# Editing a nanobody against a MarR-family regulator

The target is a MarR-family DNA-binding transcriptional regulator from Micrococcales.

Target sequence: MSGPVSAAEEYRLLIADVYELAGTSRRTSEALAADAGQTVARWHTLSVFSADPMTVADGARRLGLARQSVQRVVRDLLAEGLLTSSPNPDHRTAPLIGTTARGAAVLAELVERSDADRRARLAAGGLTGAELRAARLTLRAVLDTLR

Starting nanobody, numbered sequentially along the chain: QVQLVESGGGLVQAGGSLRLSCAASGNISSDYIMGWYRQTPGSQRELVATISYRGGKYAGNTNYVDSVKGRFTISGDNAKNTVYLQMSSLKPEDTAVYYCNLIDFPGNLDFLSSYWGQGTQVTVSS

Modelled complex:
């Protein structure tokens, strides 16, 4: 609560806060997944393949992960009946991966748990939608400056 | 903020048909999944059908629970931001409250958002 600081100093503090927020948010996701008998890796994999059927290579690229890592998770989810494989008309050796009805239901439960947890945390912290919108718009402006 | 408005439920005799509608409004991402779930008292919600929206249109990526395959069809209308569940050959065991659901993909996979309608009752008399 010291006096005013320069925009350059506030930018550095903002970036530090962004990194801390990202890490803290990731840890809450890990806890939510564990409570549902899942992992964040399985959650993200279900998410990416639910939006559109795609190859493991494409899914890995969207996830920002090594293909081998995603392949292992996909193999497990295929064996459990949460994902399914179908022929790829564009590539005979790279099947399209999508969710089954069971996989879609597991994803929906994870999303609902996450929404409920975050709604409760925001309410407990007294944060309003208006405050969050203002922060988001400022972050968008910073992004535009850096591009 | 996304809002979902369901319609089309009601009472129908076994073998009959109903068409449920769910209109979505608000700030929705470019990619999302819409679907229908149903629930009887004392049970968890059951996925009935889903359809993905990608690239400005409802794609052909659909899922159905086995008990409704061949009888129910999910479809979307891009111009109206609406999905439909066409229910045919209805059975008494299809009696439930049917809920529309939207899972919004805003770019971060940890922060998908789930929105639910208030539900519409479907009652199939024998």
């Amino acid at each position: 609560m010291s006096g005013p600081v320069s925009a350059a100093e506030e930018y550095r503090l903002l970036i530090a806060d962004v990194y801390e927020l990202a890490g803290t948010s990731r840890r809450t996701s890990e806890a939510l997944a564990a409570d549902a008998g899942q992992t964040v890796a399985r959650w993200h994999t279900l998410s990416v393949f639910s939006a559109d059927p795609m190859t493991v290579a494409d899914g890995a690229r969207r996830l920002g992960l090594a293909r081998q890592s995603v392949q292992r998770v996909v193999r497990d989810l295929l064996a459990e009946g949460l994902l399914t494989s179908s022929p790829n008309p564009d590539h005979r050796t790279a099947p399209l991966i999508g969710t089954t009805a069971r996989g879609a239901a597991v994803l929906a439960e994870l999303v609902e748990r996450s929404d409920a947890d975050r709604r409760a945390r925001l309410a407990a912290g007294g944060l309003t939608g208006a405050e969050l919108r203002a922060a988001r718009l400022t972050l968008r402006a910073v992004l535009d400056t850096l591009r | 903020q996304v809002q979902l408005v369901e319609s089309g439920g009601g009472l129908v005799q076994a073998g009959g048909s109903l068409r449920l509608s769910c209109a979505a409004s608000g700030n929705i991402s470019s990619d999302y999944i819409m679907g229908w779930y149903r629930q009887t008292p004392g049970s968890q919600r059951e996925l009935v059908a889903t359809i993905s929206y990608r690239g400005g249109k409802y794609a052909g990526n659909t899922n159905y629970v086995d008990s409704v395959k061949g009888r129910f069809t999910i479809s979307g209308d891009n111009a109206k931001n609406t999905v439909y569940l066409q229910m045919s050959s209805l059975k008494p065991e299809d009696t439930a409250v049917y809920y529309c659901n939207l899972i919004d993909f805003p770019g971060n996979l940890d922060f998908l958002s789930s929105y639910w309608g208030q539900g519409t009752q479907v009652t199939v008399s024998s």

All structures and effects here come from computation, not from experiment.

## CDR3 and the target helix around V111

We begin with I103V, F105L, S113K and S114K. The binder's I103 rests on target A108, and F105 on target S47 and A51. Its S113 grazes target V111 and D115, while its S114 packs against the first and makes a backbone hydrogen bond to the second. How does the edited binder compare with the start?

It is predicted to bind far worse, and no reliable complex emerges. Smaller hydrophobic side chains or adjacent lysines could be responsible, but we cannot separate them. The start remains the parent sequence, the best design so far, on which each step builds.

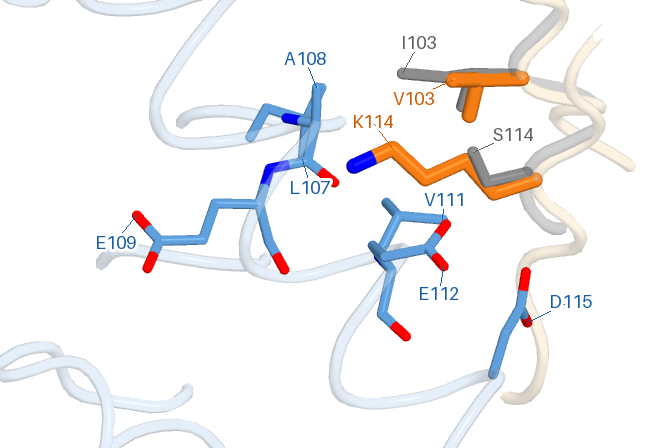
S114K and I103V laid onto the starting pose near target A108, V111 and D115, with old side chains gray, new ones orange and target residues blue. Here and below, any dashes link polar atoms that lie close in one sampled model; the text counts only contacts that most of the models share.

Now take D31R, Y53T, R54I and S114M. The binder's D31 and R54 form salt bridges with target R62 and D52 respectively, Y53 has no lasting contact, and S114 meets target V111 and D115. Does this variant enhance binding?

Yes, predicted binding improves, and all four edits enter the parent sequence. M114 lies against target A108, V111 and E112, plausibly covering the helix better than serine. R31 touches target A51 and hydrogen-bonds to the V48 backbone, despite the like charge of R62 nearby. The binder's T53 and I54 find no steady partner, but its K57 and Y58 reach target D90. No single edit can claim the gain.

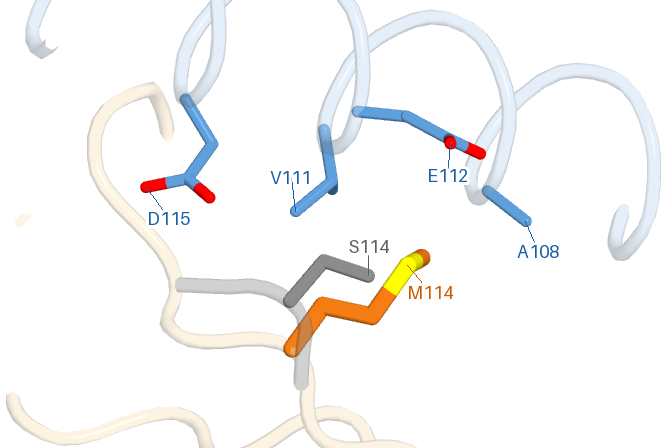
S114M beside target A108, V111, E112 and D115.

## The CDR loops along the target's H44 to P53 stretch

Consider S52T, I54V, Y58H and L109V. The binder's S52 touches target A51, I54 is unengaged, and Y58 meets target P89, D90 and L96. Its L109 sits against target H44, S47 and V48, with a backbone hydrogen bond to S47. Are these edits likely to be harmful?

Yes, predicted binding falls, so we drop them. H58 keeps target L96 but trades P89 and D90 for P53, and T52 only brushes target S50. V109 adds target L63 but lacks the bond to S47. The lost hydrogen bonds may outweigh the new contacts.

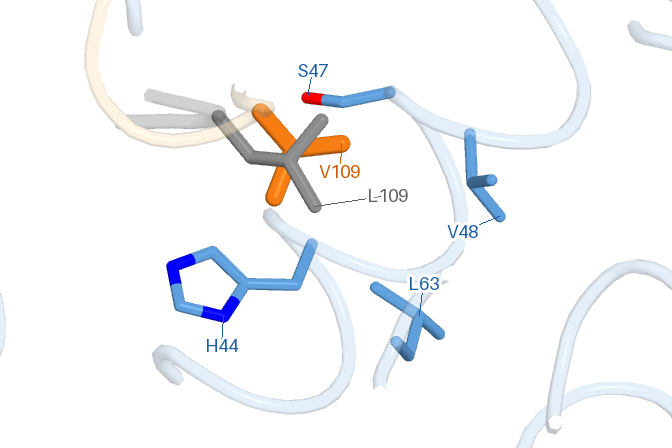
L109V among target H44, S47, V48 and L63.

Next come I33S, F111D and L112G. The binder's I33 leans on target S50 and L112 on target V111, while F111 only skims target S25, S29 and R118. Can you say whether the binder attaches better afterward?

It is predicted to attach far less well, with no dependable placement, and the parent sequence stands. Removing three hydrophobic side chains may cost both interface packing and loop support.

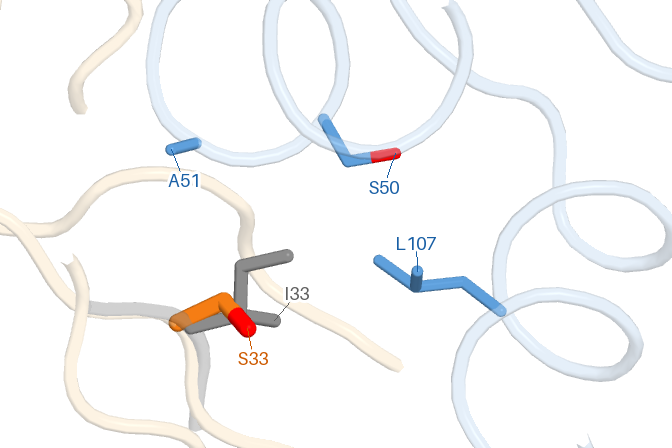
I33S laid onto the parent's pose near target S50, A51 and L107.

## CDR3 between target H44 and R118

Suppose we make I33N, I54L, F111H and M114Y. The binder's I33 contacts target S50, I54 has no regular partner, F111 makes the same light contacts, and M114 covers target A108, V111 and E112. Has binding improved over the parent sequence?

No, computed binding declines sharply, and the edits are discarded. Without a trustworthy pose, contacts cannot tell us why, though this set again makes binder positions 33 and 111 more polar.

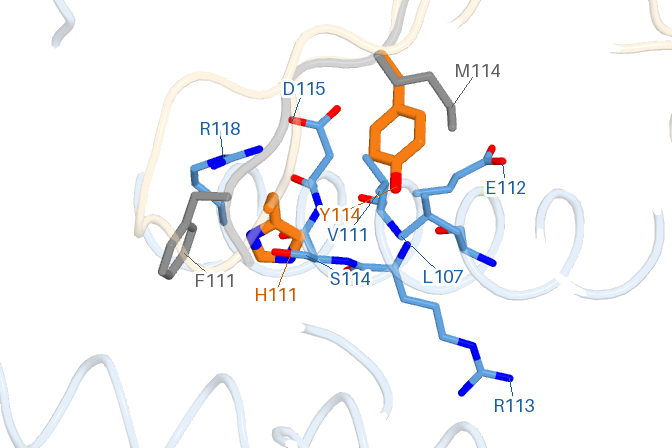
M114Y and F111H laid onto the parent's pose near target V111, E112, D115 and R118.

Take F111D alone, replacing a ring that hardly touches target S25, S29 and R118. What is the expected effect?

It is expected to diminish binding greatly, so F111 stays. The binder adopts a different pose, in which D111 forms a salt bridge with target R67. The ring's sparse contacts do not explain so large a loss. Perhaps it helps hold CDR3 in shape.

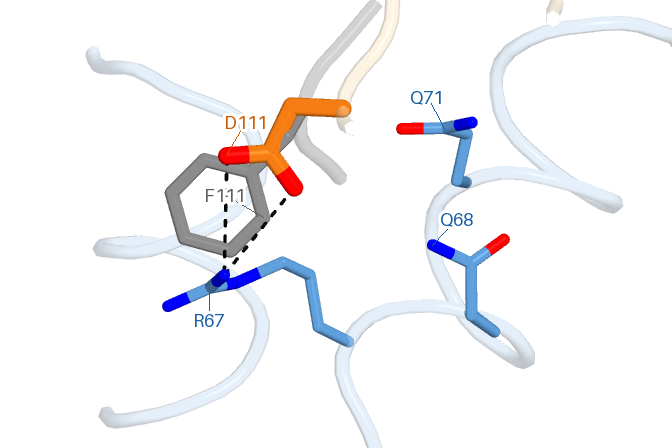
F111D near target R67, Q68 and Q71, with the old binder laid onto the new pose.

This step combines Y32S, N108F and L109P. The binder's Y32 and N108 make no stable contact, while L109 lies on target H44, S47 and V48. How does the result compare with the parent sequence?

It is predicted to bind better, and we carry all three edits forward. P109 fits against target H44 and L63 and keeps the backbone bond to S47, while S32 and F108 merely brush the target. The binder's D110 gains a salt bridge to target R118 and its L112 reaches target L107, although CDR2 lets go of target P89 and D90. Proline may stiffen CDR3 in a useful shape, but its contribution is not isolated.

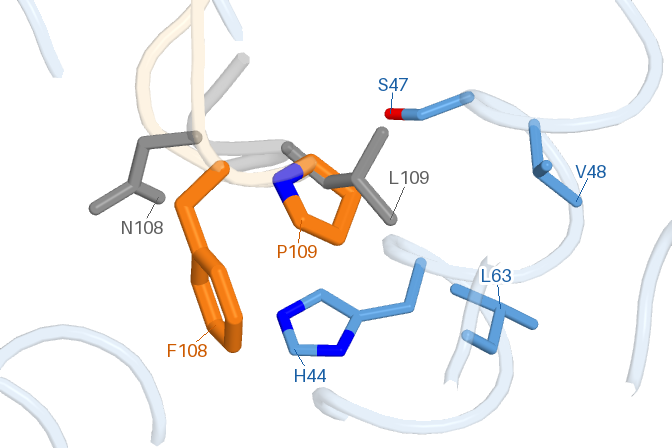
L109P and N108F beside target H44, S47, V48 and L63.

In this new parent sequence, the binder's F111 packs against target R118. Does F111D enhance binding here?

No, it greatly reduces predicted binding and is not kept. You might expect aspartate to pair with arginine, yet D111 holds no steady contact. D110 also loses its bonds to target R118, and L112 leaves target L107. This suggests that the ring positions its neighbors.

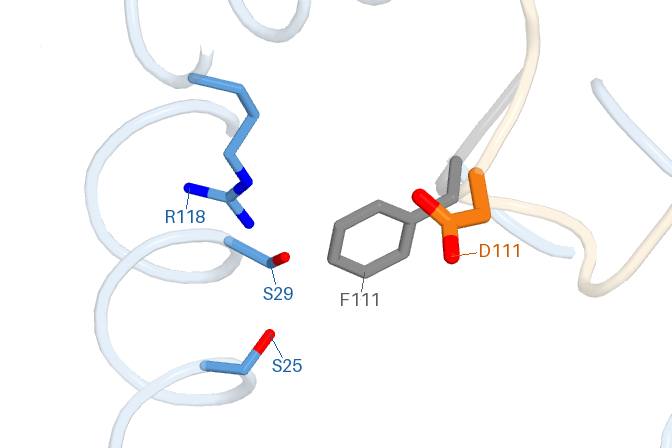
F111D with target S25, S29 and R118.

Now combine F111D with T53Y and F108V. Besides the ring on target R118, we replace the binder's T53, which by now hydrogen-bonds to target A51 and D52, and F108, which grazes target H44. Is this likely to be harmful?

Yes, it is predicted to harm binding, and the parent sequence is unchanged. D111 does form a salt bridge with target R118, but Y53 and V108 are unengaged, and the binder's R31 loses target V48 and A51. The new charge pair apparently cannot cover the combined losses.

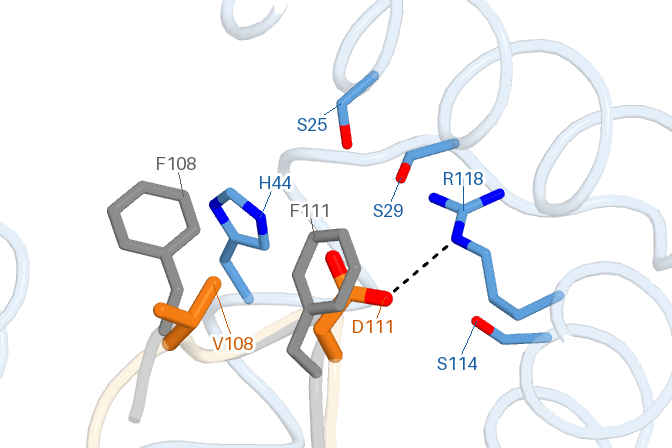
F111D and F108V with target S25, S29, H44 and R118.

Next door, the binder's D110 hydrogen-bonds to target S29 and H44, rests against W43 and H44, and holds R118 by a salt bridge and a backbone bond. After D110Y, does the binder attach better?

No, it attaches less well in the model, so D110 stays. Y110 packs against target H44 and L63 and bonds to the L63 backbone, but the old polar network is gone. A small carboxylate probably suits these partners better than a bulky neutral ring.

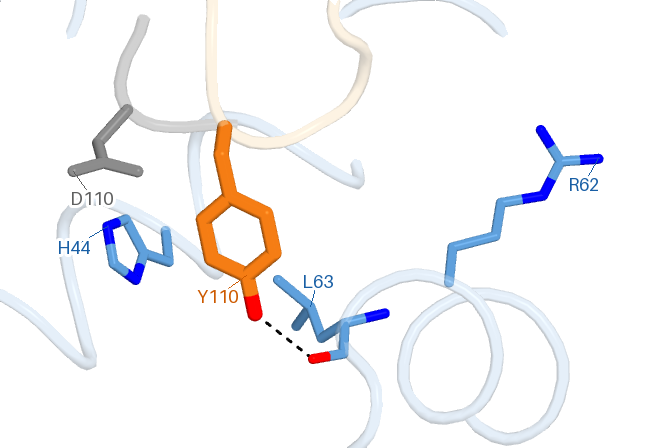
D110Y near target H44, R62 and L63, with the old binder laid onto the new pose.

## The target's A51 loop and the CDR3 contacts

In CDR2, the binder's S52 touches target A51 and hydrogen-bonds to its backbone. S52G removes that side chain. Has binding improved over the parent sequence?

Yes, computed binding improves, and G52 is carried forward. Glycine itself scarcely meets target A51, but its surroundings rearrange. The binder's I33 now packs against A51, N61 makes a backbone bond with it, and I54 reaches target D52, while R31 and T53 give up contacts with A51. Glycine's small size and flexibility may let the target loop settle more comfortably.

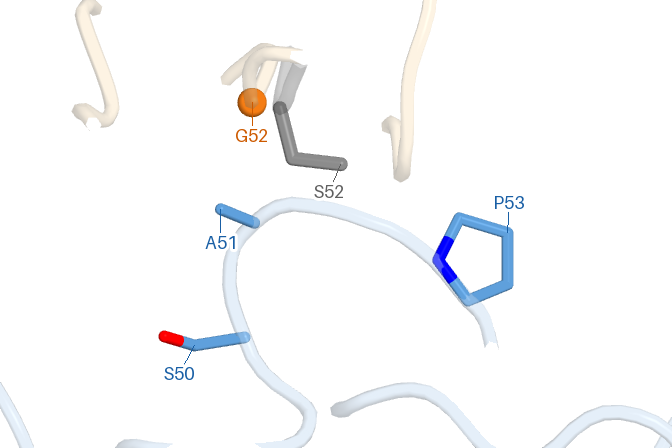
S52G beside target S50, A51 and P53.

Apply the same substitution in CDR3, where F111G removes the ring lying on target R118. What effect should we expect?

It is expected to diminish binding, so we leave it behind. G111 has no lasting contact, D110 loses its salt bridge to target R118, and L112 loses target L107. Since glycine adds no charge, the trouble with aspartate probably comes partly from losing the ring itself.

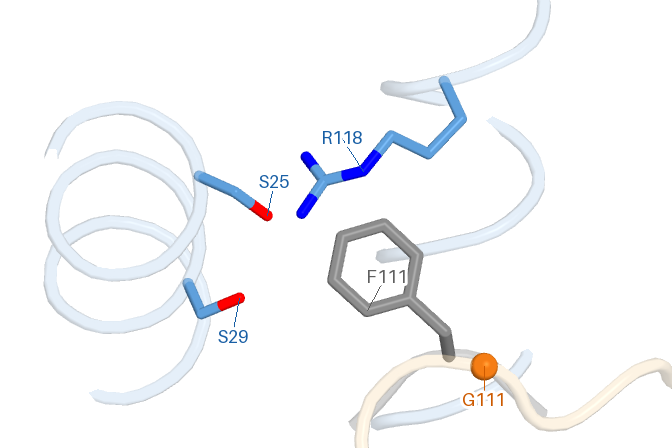
F111G with target S25, S29 and R118.

Consider R31L, T50Y, D110E and L112S. The binder's R31 now forms a salt bridge with target D52, bonds to the V48 backbone and lies against R62. Its T50 grazes target A104, D110 holds the network around target H44 and R118, and L112 covers target L107 and V111. How does this variant compare with the parent sequence?

It is predicted to bind far worse and is set aside. L31 makes only glancing contacts, and S112 keeps just target V111. E110 retains target S29 but meets S25 and R26 instead of H44 and R118, hinting that length matters as well as charge. Y50 bonds to the target's T99 backbone, but framework L47 loses target A104 and A105. Any of these edits could contribute.

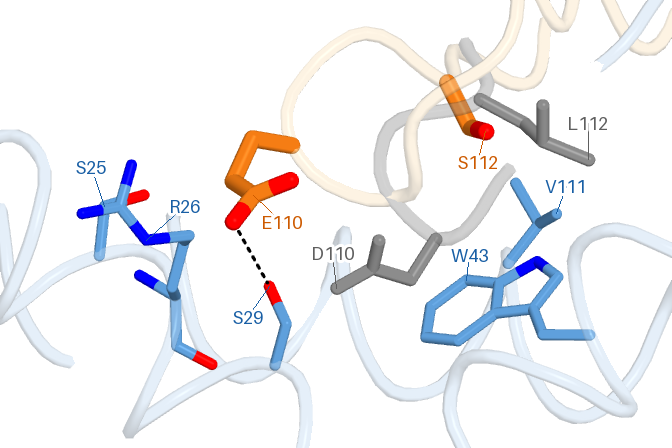
D110E and L112S near target S25, R26, S29 and V111, with the old binder laid onto the new pose.

Now try T53I, P109W, D110S and M114H. The binder's T53 shares a backbone bond with target D52, P109 meets target H44, S47 and L63, D110 holds its polar network, and M114 covers target A108, V111 and E112. Does this variant enhance binding?

No, predicted binding drops steeply, no credible pose is found, and we keep none of it. Losing D110 is a reasonable suspect given D110Y, but the other edits may matter too.

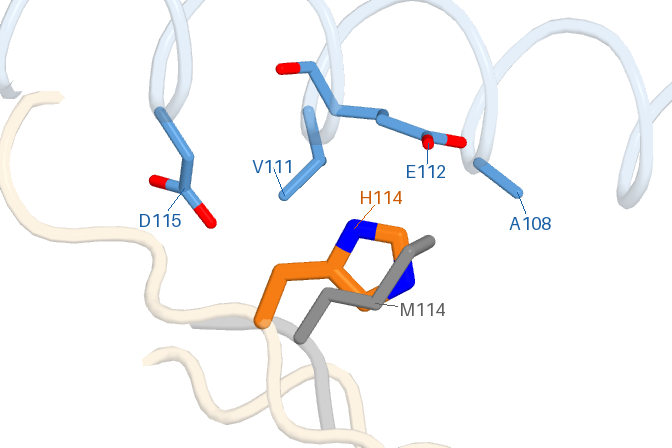
M114H beside target A108, V111, E112 and D115.

R31I changes only the CDR1 arginine that touches target V48, D52 and the similarly charged R62. Is it likely to be harmful?

Yes, the predicted harm is large, and R31 stays. I31 packs against target A51 but cannot make arginine's polar bonds. Farther away, the binder's P109 loses target L63 and its bond to S47. Arginine's anchoring seems to be worth more than any relief from charge repulsion.

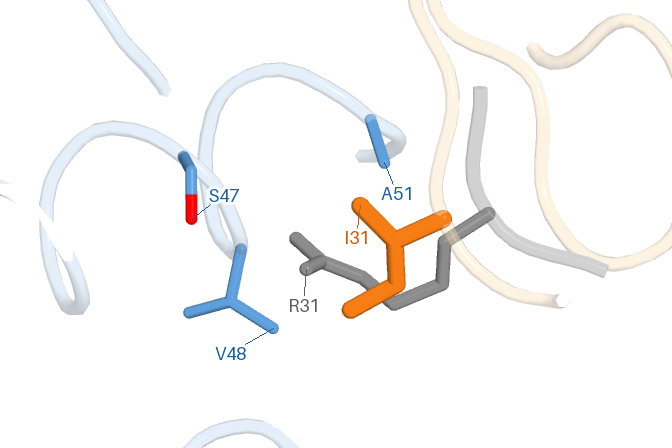
R31I near target S47, V48 and A51, with the old binder laid onto the new pose.

Take G52R, T53A, I54V and F105Y. The binder's G52 skims target A51, T53 and I54 both meet target D52, and F105 rests on target S47. Would you say the binder attaches better than before?

No, it is predicted to attach far less well, without a reliable placement, and the edits are dropped. Arginine may crowd the spot where glycine helps, though this step cannot single it out.

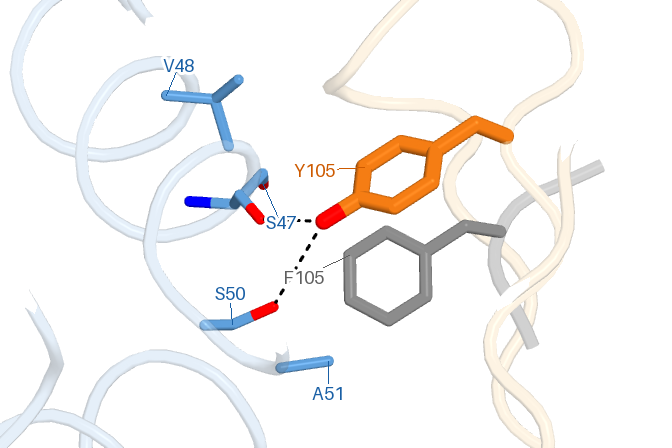
F105Y beside target S47, V48, S50 and A51.

## The whole interface

The best design carries D31R, Y32S, S52G, Y53T, R54I, N108F, L109P and S114M. It is predicted to bind far better than the start, with a confidently modelled interface.

Its sequence is: QVQLVESGGGLVQAGGSLRLSCAASGNISSRSIMGWYRQTPGSQRELVATIGTIGGKYAGNTNYVDSVKGRFTISGDNAKNTVYLQMSSLKPEDTAVYYCNLIDFPGFPDFLSMYWGQGTQVTVSS

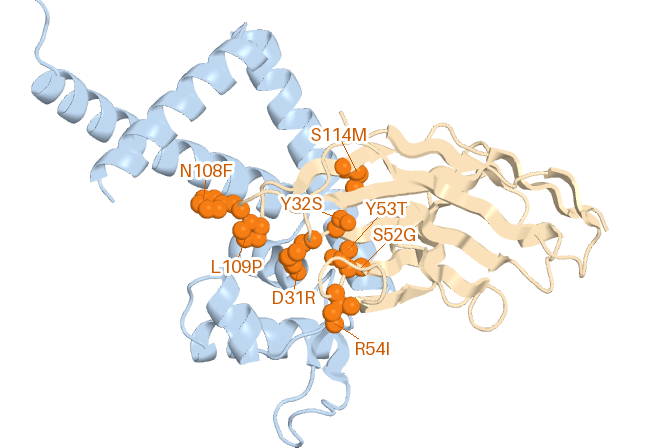
The whole final complex, with the target pale blue, the binder pale orange and side chains that differ from the start as orange spheres.

So what does this target want? Single edits give the clearest evidence. The predictions favor arginine at binder position 31 to bond with target V48 and D52, and glycine at 52 beside target A51. In CDR3 they favor aspartate at 110 for target S29, H44 and R118, and phenylalanine at 111 against R118.

With less certainty, because these positions change only in groups, they favor nonpolar side chains elsewhere. The binder's I33 and F105 lie along target S47 to A51, P109 sits by target H44, and I103, L112 and M114 cover the target helix from L107 to E112.

The predictions disfavor replacing the binder's R31 or D110 with uncharged, more hydrophobic residues, and stripping several hydrophobic side chains at once. They also disfavor trading its F111 for glycine or aspartate, even with a target arginine within reach.